Student: The target is an AbiEi antitoxin C-terminal domain-containing protein from Bacteroidota: MRMNEQTLRQQILSSENDTIFFRNDFPQYHPESVGRILTDLTEKGELVRISSGIYVKPRMSRFGPIMPSIEHIVKAISIRDKAQILPSGETALNALGLSTQVPMSYSFLTTGSARKLAIGKRQVTLKRGVPRNFAYKTQLIALIVQALRCLGEPNVSPKELEQIQRLVIKESDRQALICDVQIMPGWMKKIIKPMIK

The starting binder is a nanobody, numbered sequentially rather than by an antibody scheme: EVQLQASGGGLVQAGGSLRLSCAASGSIRKIIQMAWYRQSPGKERELVAKSLFGLTTYADSVKGRFTISNDAAKNTVDLQMNSLKPEDTAVYYCNADVRATRGGPTINLDVWGQGTQVTVSS

Modelled complex:
């Protein structure tokens, strides 16, 4: 049974702020009607289009829309794509607290579809990763590998090692951590293995 | 300087729900990792849930029942606990690894909140 366009419009408008809508979330409506309504609500400022077929209902302030965090948006996309997402490059450095710079361009690896997102002035790129990027049992080691690769072996500082150690010590899944270290690249394994009791 | 305040604990019947909240205060630039731990009498403290750059991890015993989330506007990290069981009875602690500073070099800190008691009756 198809619902009328006014019902779809009200469903979207009544949704909680920070809700992320995918065009394909409305199979009970004609696809052309869904596209028309999403476009109309975006033109009226009720939604923000962040990529093809992906829209956000922002929080509104007297200074304009307030977008949810990159972490929130990327998490929602990963759930919808049934995909794993992993910060890469300088995004991984930032995620682990190894960088003080706030990037305007964010990079992630995904097991799902490659995507480019525009979130305000910031760009977010999801690139398809290779299987070994996602072979780690702990999210922590997967991130450390990306961060260390970005830094390069000769450039890893004592301050960065201290922060990595703080996070490694707190990893509760000790068995998974031990397994993950064994499959790290050799030079990274030499760095991380002493941090594991 | 940086402090975490856990709240929301209490007594609840099995099958009920509670929402724990952890409010962070001080000169915080960024929260790198947030976590909830719990400790039952006679047991070691165990991880319940953590969030590292939005990547969540849950203990097997709570998967599907508990949800960790944050609210940047309120500077809080919450643990929504549904379908509570007597086995969930424990003191719950929030924890964060944060980047903090006030105009000088940034430092990374491991911060723990005071515990909040959760008791689930049969």
């Amino acid at each position: 049974m198809r619902m009328n366009e006014q019902t779809l419009r009200q469903q979207i408008l009544s949704s909680e702020n920070d809700t992320i809508f995918f065009r394909n979330d409305f199979p009970q409506y004609h696809p052309e009607s869904v596209g028309r309504i999403l476009t109309d609500l975006t033109e009226k400022g009720e939604l923000v289009r962040i990529s093809s077929g992906i829209y956000v209902k922002p929080r509104m302030s007297r200074f304009g829309p307030i977008m949810p965090s990159i972490e929130h948006i990327v998490k929602a996309i990963s759930i919808r794509d049934k995909a794993q997402i992993l910060p890469s490059g300088e995004t991984a450095l930032n995620a682990l607290g190894l960088s003080t710079q706030v990037p305007m361009s964010y990079s992630f690896l995904t097991t799902g579809s490659a995507r480019k997102l525009a979130i305000g002035k910031r760009q977010v790129t999801l690139k398809r990763g290779v299987p070994r990027n996602f072979a780690y049992k702990t999210q922590l080691i997967a991130l450390i590998v990306q961060a260390l690769r970005c830094l390069g072996e000769p450039n890893v500082s004592p301050k960065e090692l201290e922060q990595i150690q703080r996070l490694v010590i707190k990893e509760s899944d000790r068995q998974a951590l031990i397994c993950d270290v064994q499959i790290m690249p050799g030079w990274m394994k030499k760095i991380i293995k002493p941090m594991i009791k | 300087e940086v402090q975490l305040q856990a709240s929301g604990g209490g007594l609840v019947q099995a099958g009920g729900s509670l929402r724990l909240s952890c409010a962070a205060s001080g000169s915080i630039r960024k929260i790198i990792q947030m976590a909830w731990y719990r400790q039952s009498p006679g047991k070691e403290r165990e991880l319940v849930a953590k969030s590292l750059f939005g990547l969540t991890t849950y203990a097997d015993s709570v998967k599907g029942r508990f949800t960790i989330s944050n609210d940047a506007a309120k500077n809080t990290v919450d643990l929504q606990m549904n379908s509570l069981k007597p086995e969930d009875t424990a003191v719950y602690y929030c924890n964060a690894d944060v980047r903090a500073t006030r105009g000088g070099p940034t430092i990374n800190l491991d911060v723990w909140g005071q515990g909040t008691q959760v008791t689930v009756s049969s």

How does it sit?

Tutor: All structures and outcomes here are computed, and none has been tested experimentally. CDR1 meets the target's N94, L96 and G97. CDR2 covers a largely hydrophobic patch including target P87, F108 and L143, while its K50 forms a salt bridge with target E171. CDR3 reaches the target's G97–T100 loop and the helix carrying Q163, L167 and K170.

Student: Is the binder mutation I32V, in CDR1, harmful or helpful to the complex?

Tutor: Helpful, by prediction, so it is kept. Isoleucine touches target L96 and G97; valine touches L96 and L167. The shorter side chain may fit between those leucines more comfortably, although binder D110 stops packing against target K170.

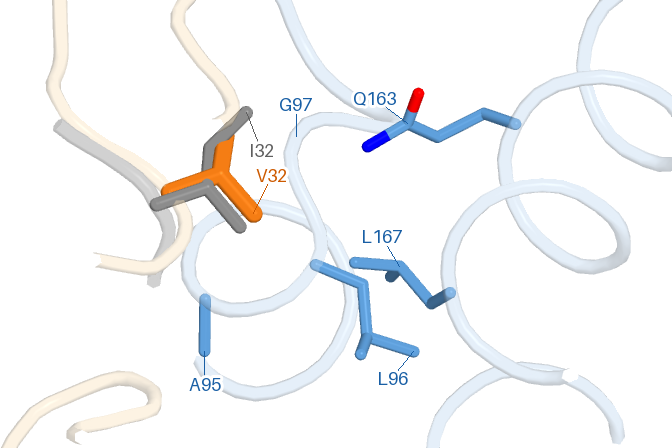
I32V near target L96, G97 and L167, with the old side chain gray, the new one orange and target residues blue. Here and below, any dashes link polar atoms that lie close in one sampled model; the discussion ignores those that don't recur across predictions.

Student: With R99Y in CDR3, is the binder stronger or weaker?

Tutor: Much weaker, as modelled. Arginine hydrogen-bonds to the backbone of target G97, whereas the tyrosine variant has no reliable docked position. A rigid ring may be unable to reach that backbone as a flexible side chain can.

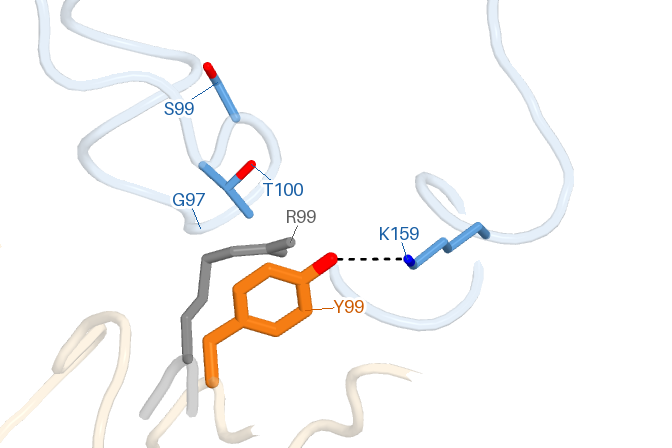
R99Y near target G97, S99 and T100.

Student: After R99Q, does binding go down?

Tutor: No, predicted binding goes up, and Q99 stays. Glutamine keeps the bond to the target's G97 backbone and adds one to the S99 backbone. Binder R29 and T106 also gain contacts with target T100. A slim amide, able to donate and accept hydrogen bonds, seems well matched to this loop.

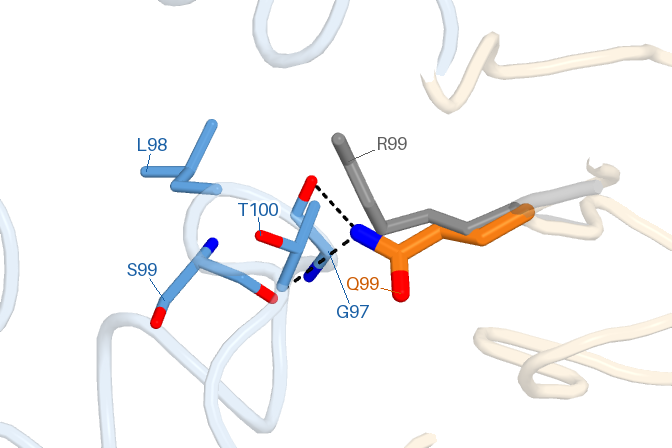
R99Q beside target G97, L98, S99 and T100.

Student: I need something at least as good as the running best. Does N108H in CDR3 clear that bar?

Tutor: It matches it in the predictions, so N108 remains. Asparagine rests against target Q163. Histidine hydrogen-bonds to it and also reaches G97 and R166, but binder V32 loses a contact it has by now with G97. These changes may cancel.

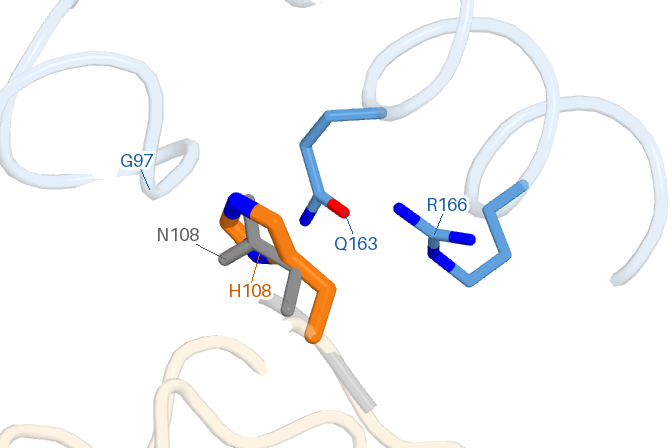
N108H near target G97, Q163 and R166.

Student: Does F53S in CDR2 harm or help?

Tutor: It is predicted to help, and is carried forward. Phenylalanine lies against target E71, P87, A95 and F108. Serine keeps only A95, but hydrogen-bonds to its backbone. That bond may outweigh the lost packing, though the contacts leave the reason uncertain.

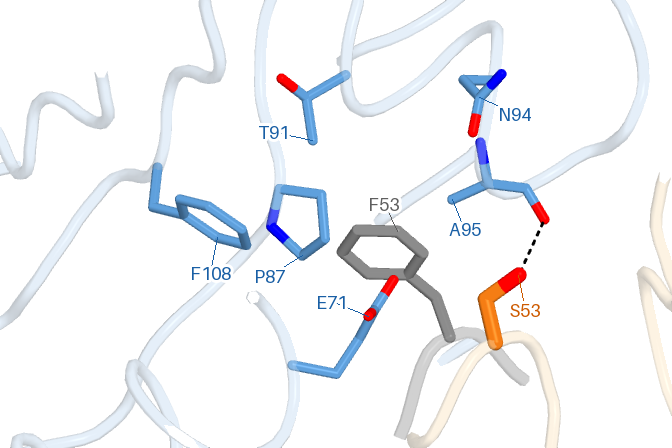
F53S near target E71, P87, A95 and F108.

Student: Would you call D97Y, in CDR3, stronger or weaker?

Tutor: Far weaker, computationally. Aspartate hydrogen-bonds to target Q163 and sits against L167; with tyrosine, the complex cannot be modelled convincingly. Losing a compact acid beside the target's positive R166 and K170 is a plausible cause.

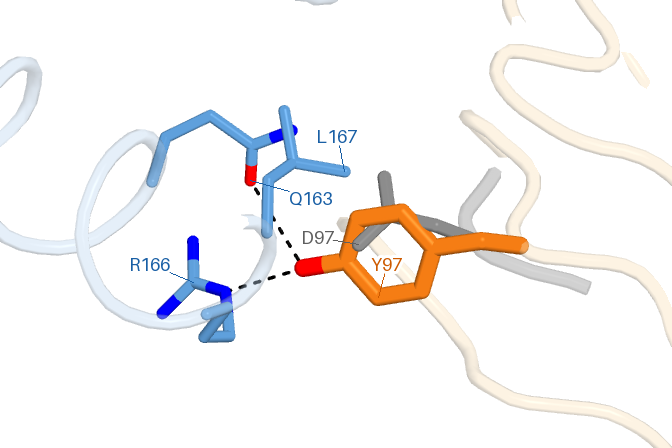
D97Y near target Q163, R166 and L167.

Student: Does binding drop after S53D?

Tutor: Yes, predicted binding drops sharply. Serine's bond to the target's A95 backbone gives way to no dependable arrangement at all. Aspartate's charged side chain cannot donate that bond, and is probably unwelcome on a nonpolar patch near target E71.

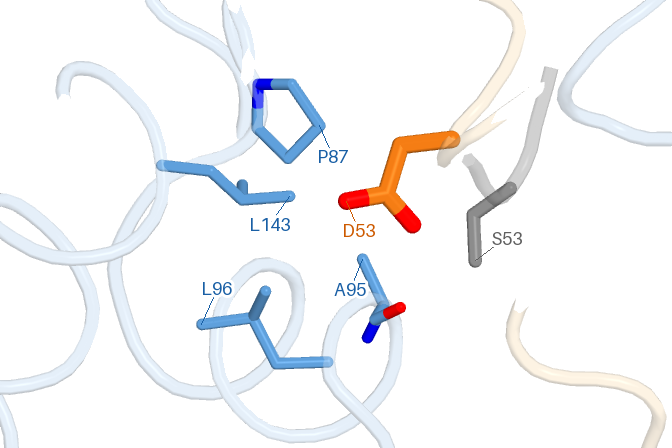
S53D laid onto the earlier design's pose, near target P87, A95, L96 and L143.

Student: Does G54V in CDR2 measure up to the running best?

Tutor: Yes, it is predicted to surpass it, and takes its place. Glycine makes no consistent contact, while valine nestles against target E71, I85, P87 and F108. Binder L55 also gains target P87 and L143. S53 loses its backbone bond, but covering this hydrophobic surface apparently more than compensates.

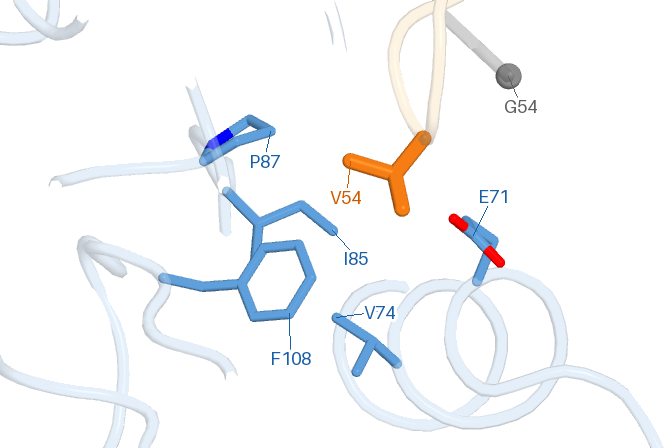
G54V against target E71, I85, P87 and F108.

Student: Is L55W, next along CDR2, harmful or helpful?

Tutor: Roughly neutral in the model, so leucine stays. Tryptophan retains leucine's contacts with target P87, Q139 and L143, and adds L86. However, binder V54 loses target P87, D97 loses a salt bridge to target R166, and N108 loses a hydrogen bond to target Q163. The extra bulk seems to bring costs elsewhere.

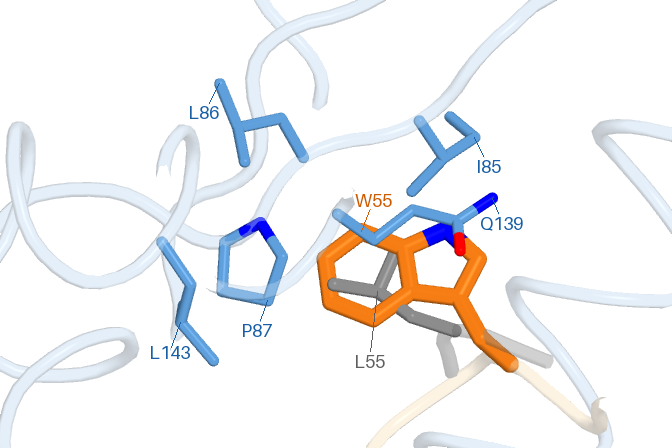
L55W near target L86, P87, Q139 and L143.

Student: If S53F restores the phenylalanine, is the binder stronger or weaker?

Tutor: Neither; predicted binding is comparable, and serine remains. Serine now only grazes target E71, P87 and A95. The ring packs against these and the target's T91, Y106 and F108, while binder V54 gains target K75. Serine's earlier advantage evidently depends on its neighbour, perhaps because its backbone bond is gone with V54 present.

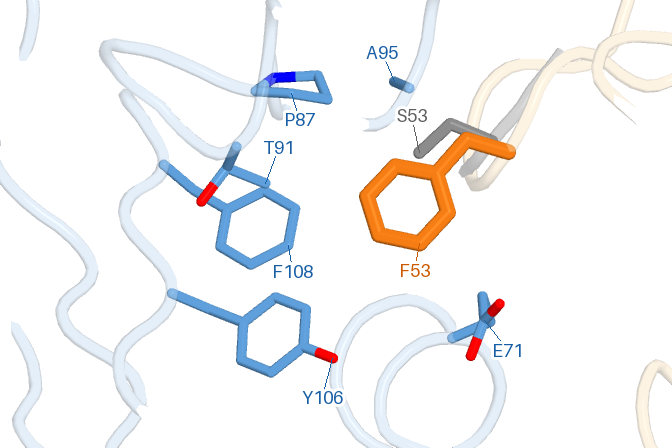
S53F near target E71, P87, A95, Y106 and F108.

Student: Does S53L lower binding?

Tutor: Yes, the prediction is weaker. Leucine replaces serine's glancing touches with packing against target E71, P87, A95 and F108. Its branched shape might fit less well than a small residue or a flat ring, but the contacts alone don't explain the decline.

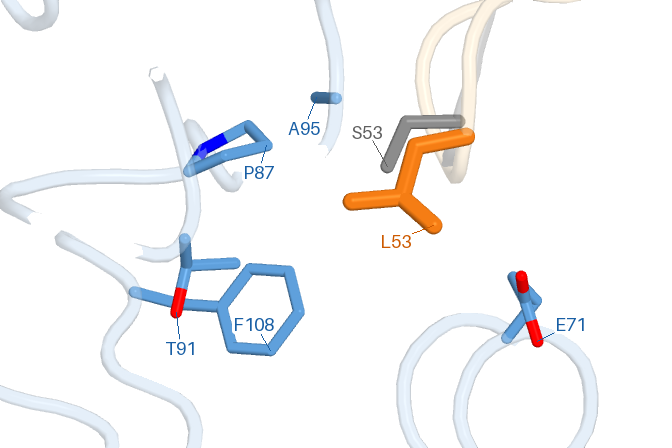
S53L near target E71, P87, A95 and F108.

Student: Is L52I in CDR2 at least as good as the running best?

Tutor: Yes, the predictions are level, so L52 is retained. Both side chains sit against target L96 and L143, and isoleucine adds A95. This nonpolar spot appears to accept either branching pattern.

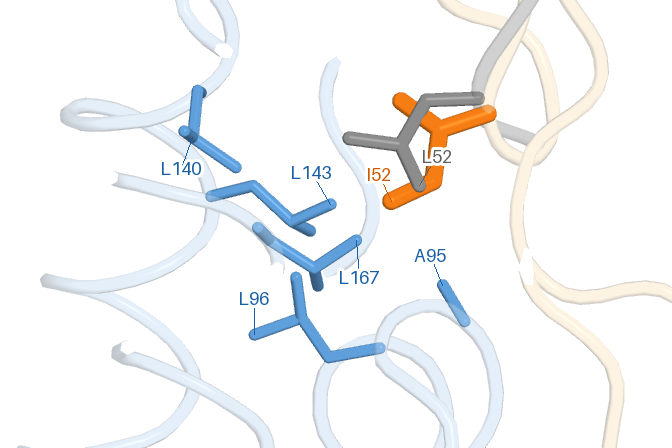
L52I near target A95, L96 and L143.

Student: Is D97E harmful or helpful?

Tutor: Very harmful, as computed. Aspartate bonds to target Q163, pairs with R166 and touches L167, yet the glutamate variant finds no trustworthy binding position. The charge is unchanged, so length probably matters, which also fits the tyrosine result.

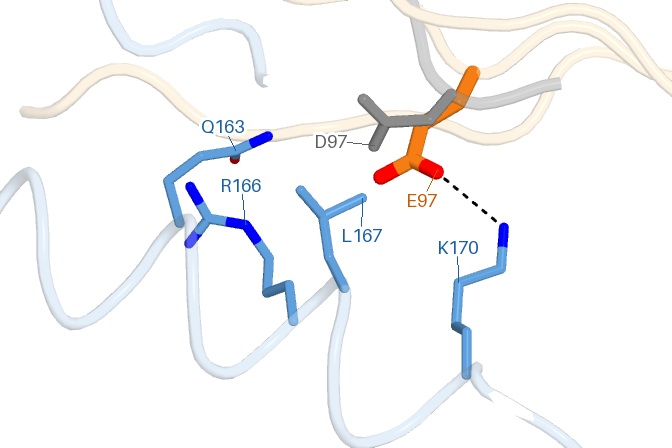
D97E near target Q163, R166, L167 and K170.

Student: Would N95R in CDR3 make a stronger or weaker binder?

Tutor: Neither, by prediction, and N95 stays. Asparagine just brushes target K170; arginine packs against it, bringing positive charges together, as also happens between binder K74 and target R59. Binder D97 trades its bond to target Q163 for a salt bridge with K170, and binder K30 gains target G97. Gains and penalties plausibly balance.

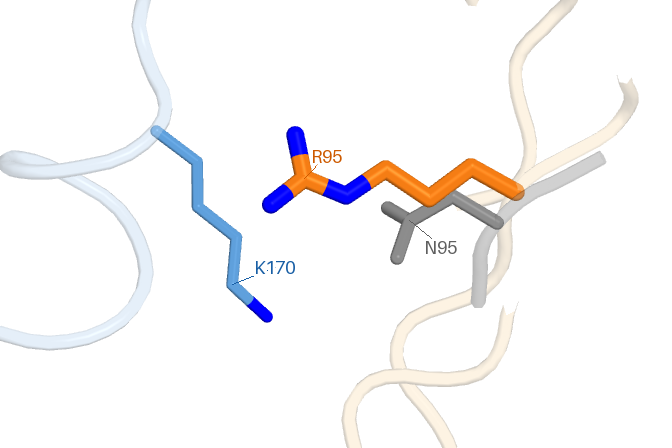
N95R beside target K170.

Student: After K30H in CDR1, does binding go down?

Tutor: No, modelled binding stays level, and K30 remains. Lysine lies against target N94 and hydrogen-bonds to it; histidine bonds to its backbone instead. Either polar partner seems adequate.

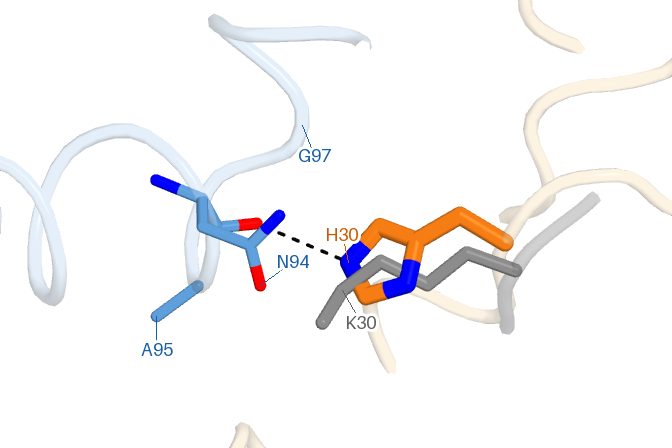
K30H near target N94, A95 and G97.

Student: Which design comes out best, and what does this target want?

Tutor: The best carries I32V, F53S, G54V and R99Q, and is predicted to bind far better than the start: EVQLQASGGGLVQAGGSLRLSCAASGSIRKIVQMAWYRQSPGKERELVAKSLSVLTTYADSVKGRFTISNDAAKNTVDLQMNSLKPEDTAVYYCNADVQATRGGPTINLDVWGQGTQVTVSS

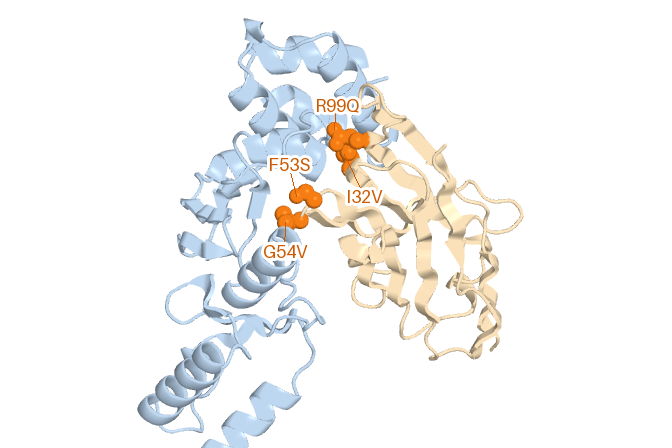
The final complex, with the target pale blue, the binder pale orange and side chains that differ from the start as orange spheres.

The predictions favor hydrophobic coverage from CDR2: V54 against target I85, P87 and F108, leucine or isoleucine at 52 against target L96 and L143, and L55, where extra bulk adds nothing. Beside V54, position 53 takes serine or phenylalanine. In CDR1, the small, nonpolar V32 suits target L96.

Around that patch, they favor precisely sized polar side chains: the short, acidic D97 facing target Q163 and R166, and the amide of Q99 meeting the backbone of target G97 and S99. Binder K50 and T57 keep their links to target E171 and Q139, though neither is varied, while positions 30, 95 and 108 tolerate the polar swaps tried.

The predictions argue against glutamate or tyrosine at binder position 97, tyrosine at 99, and aspartate or, less severely, leucine at 53. They also caution against assuming that more contacts make a better design.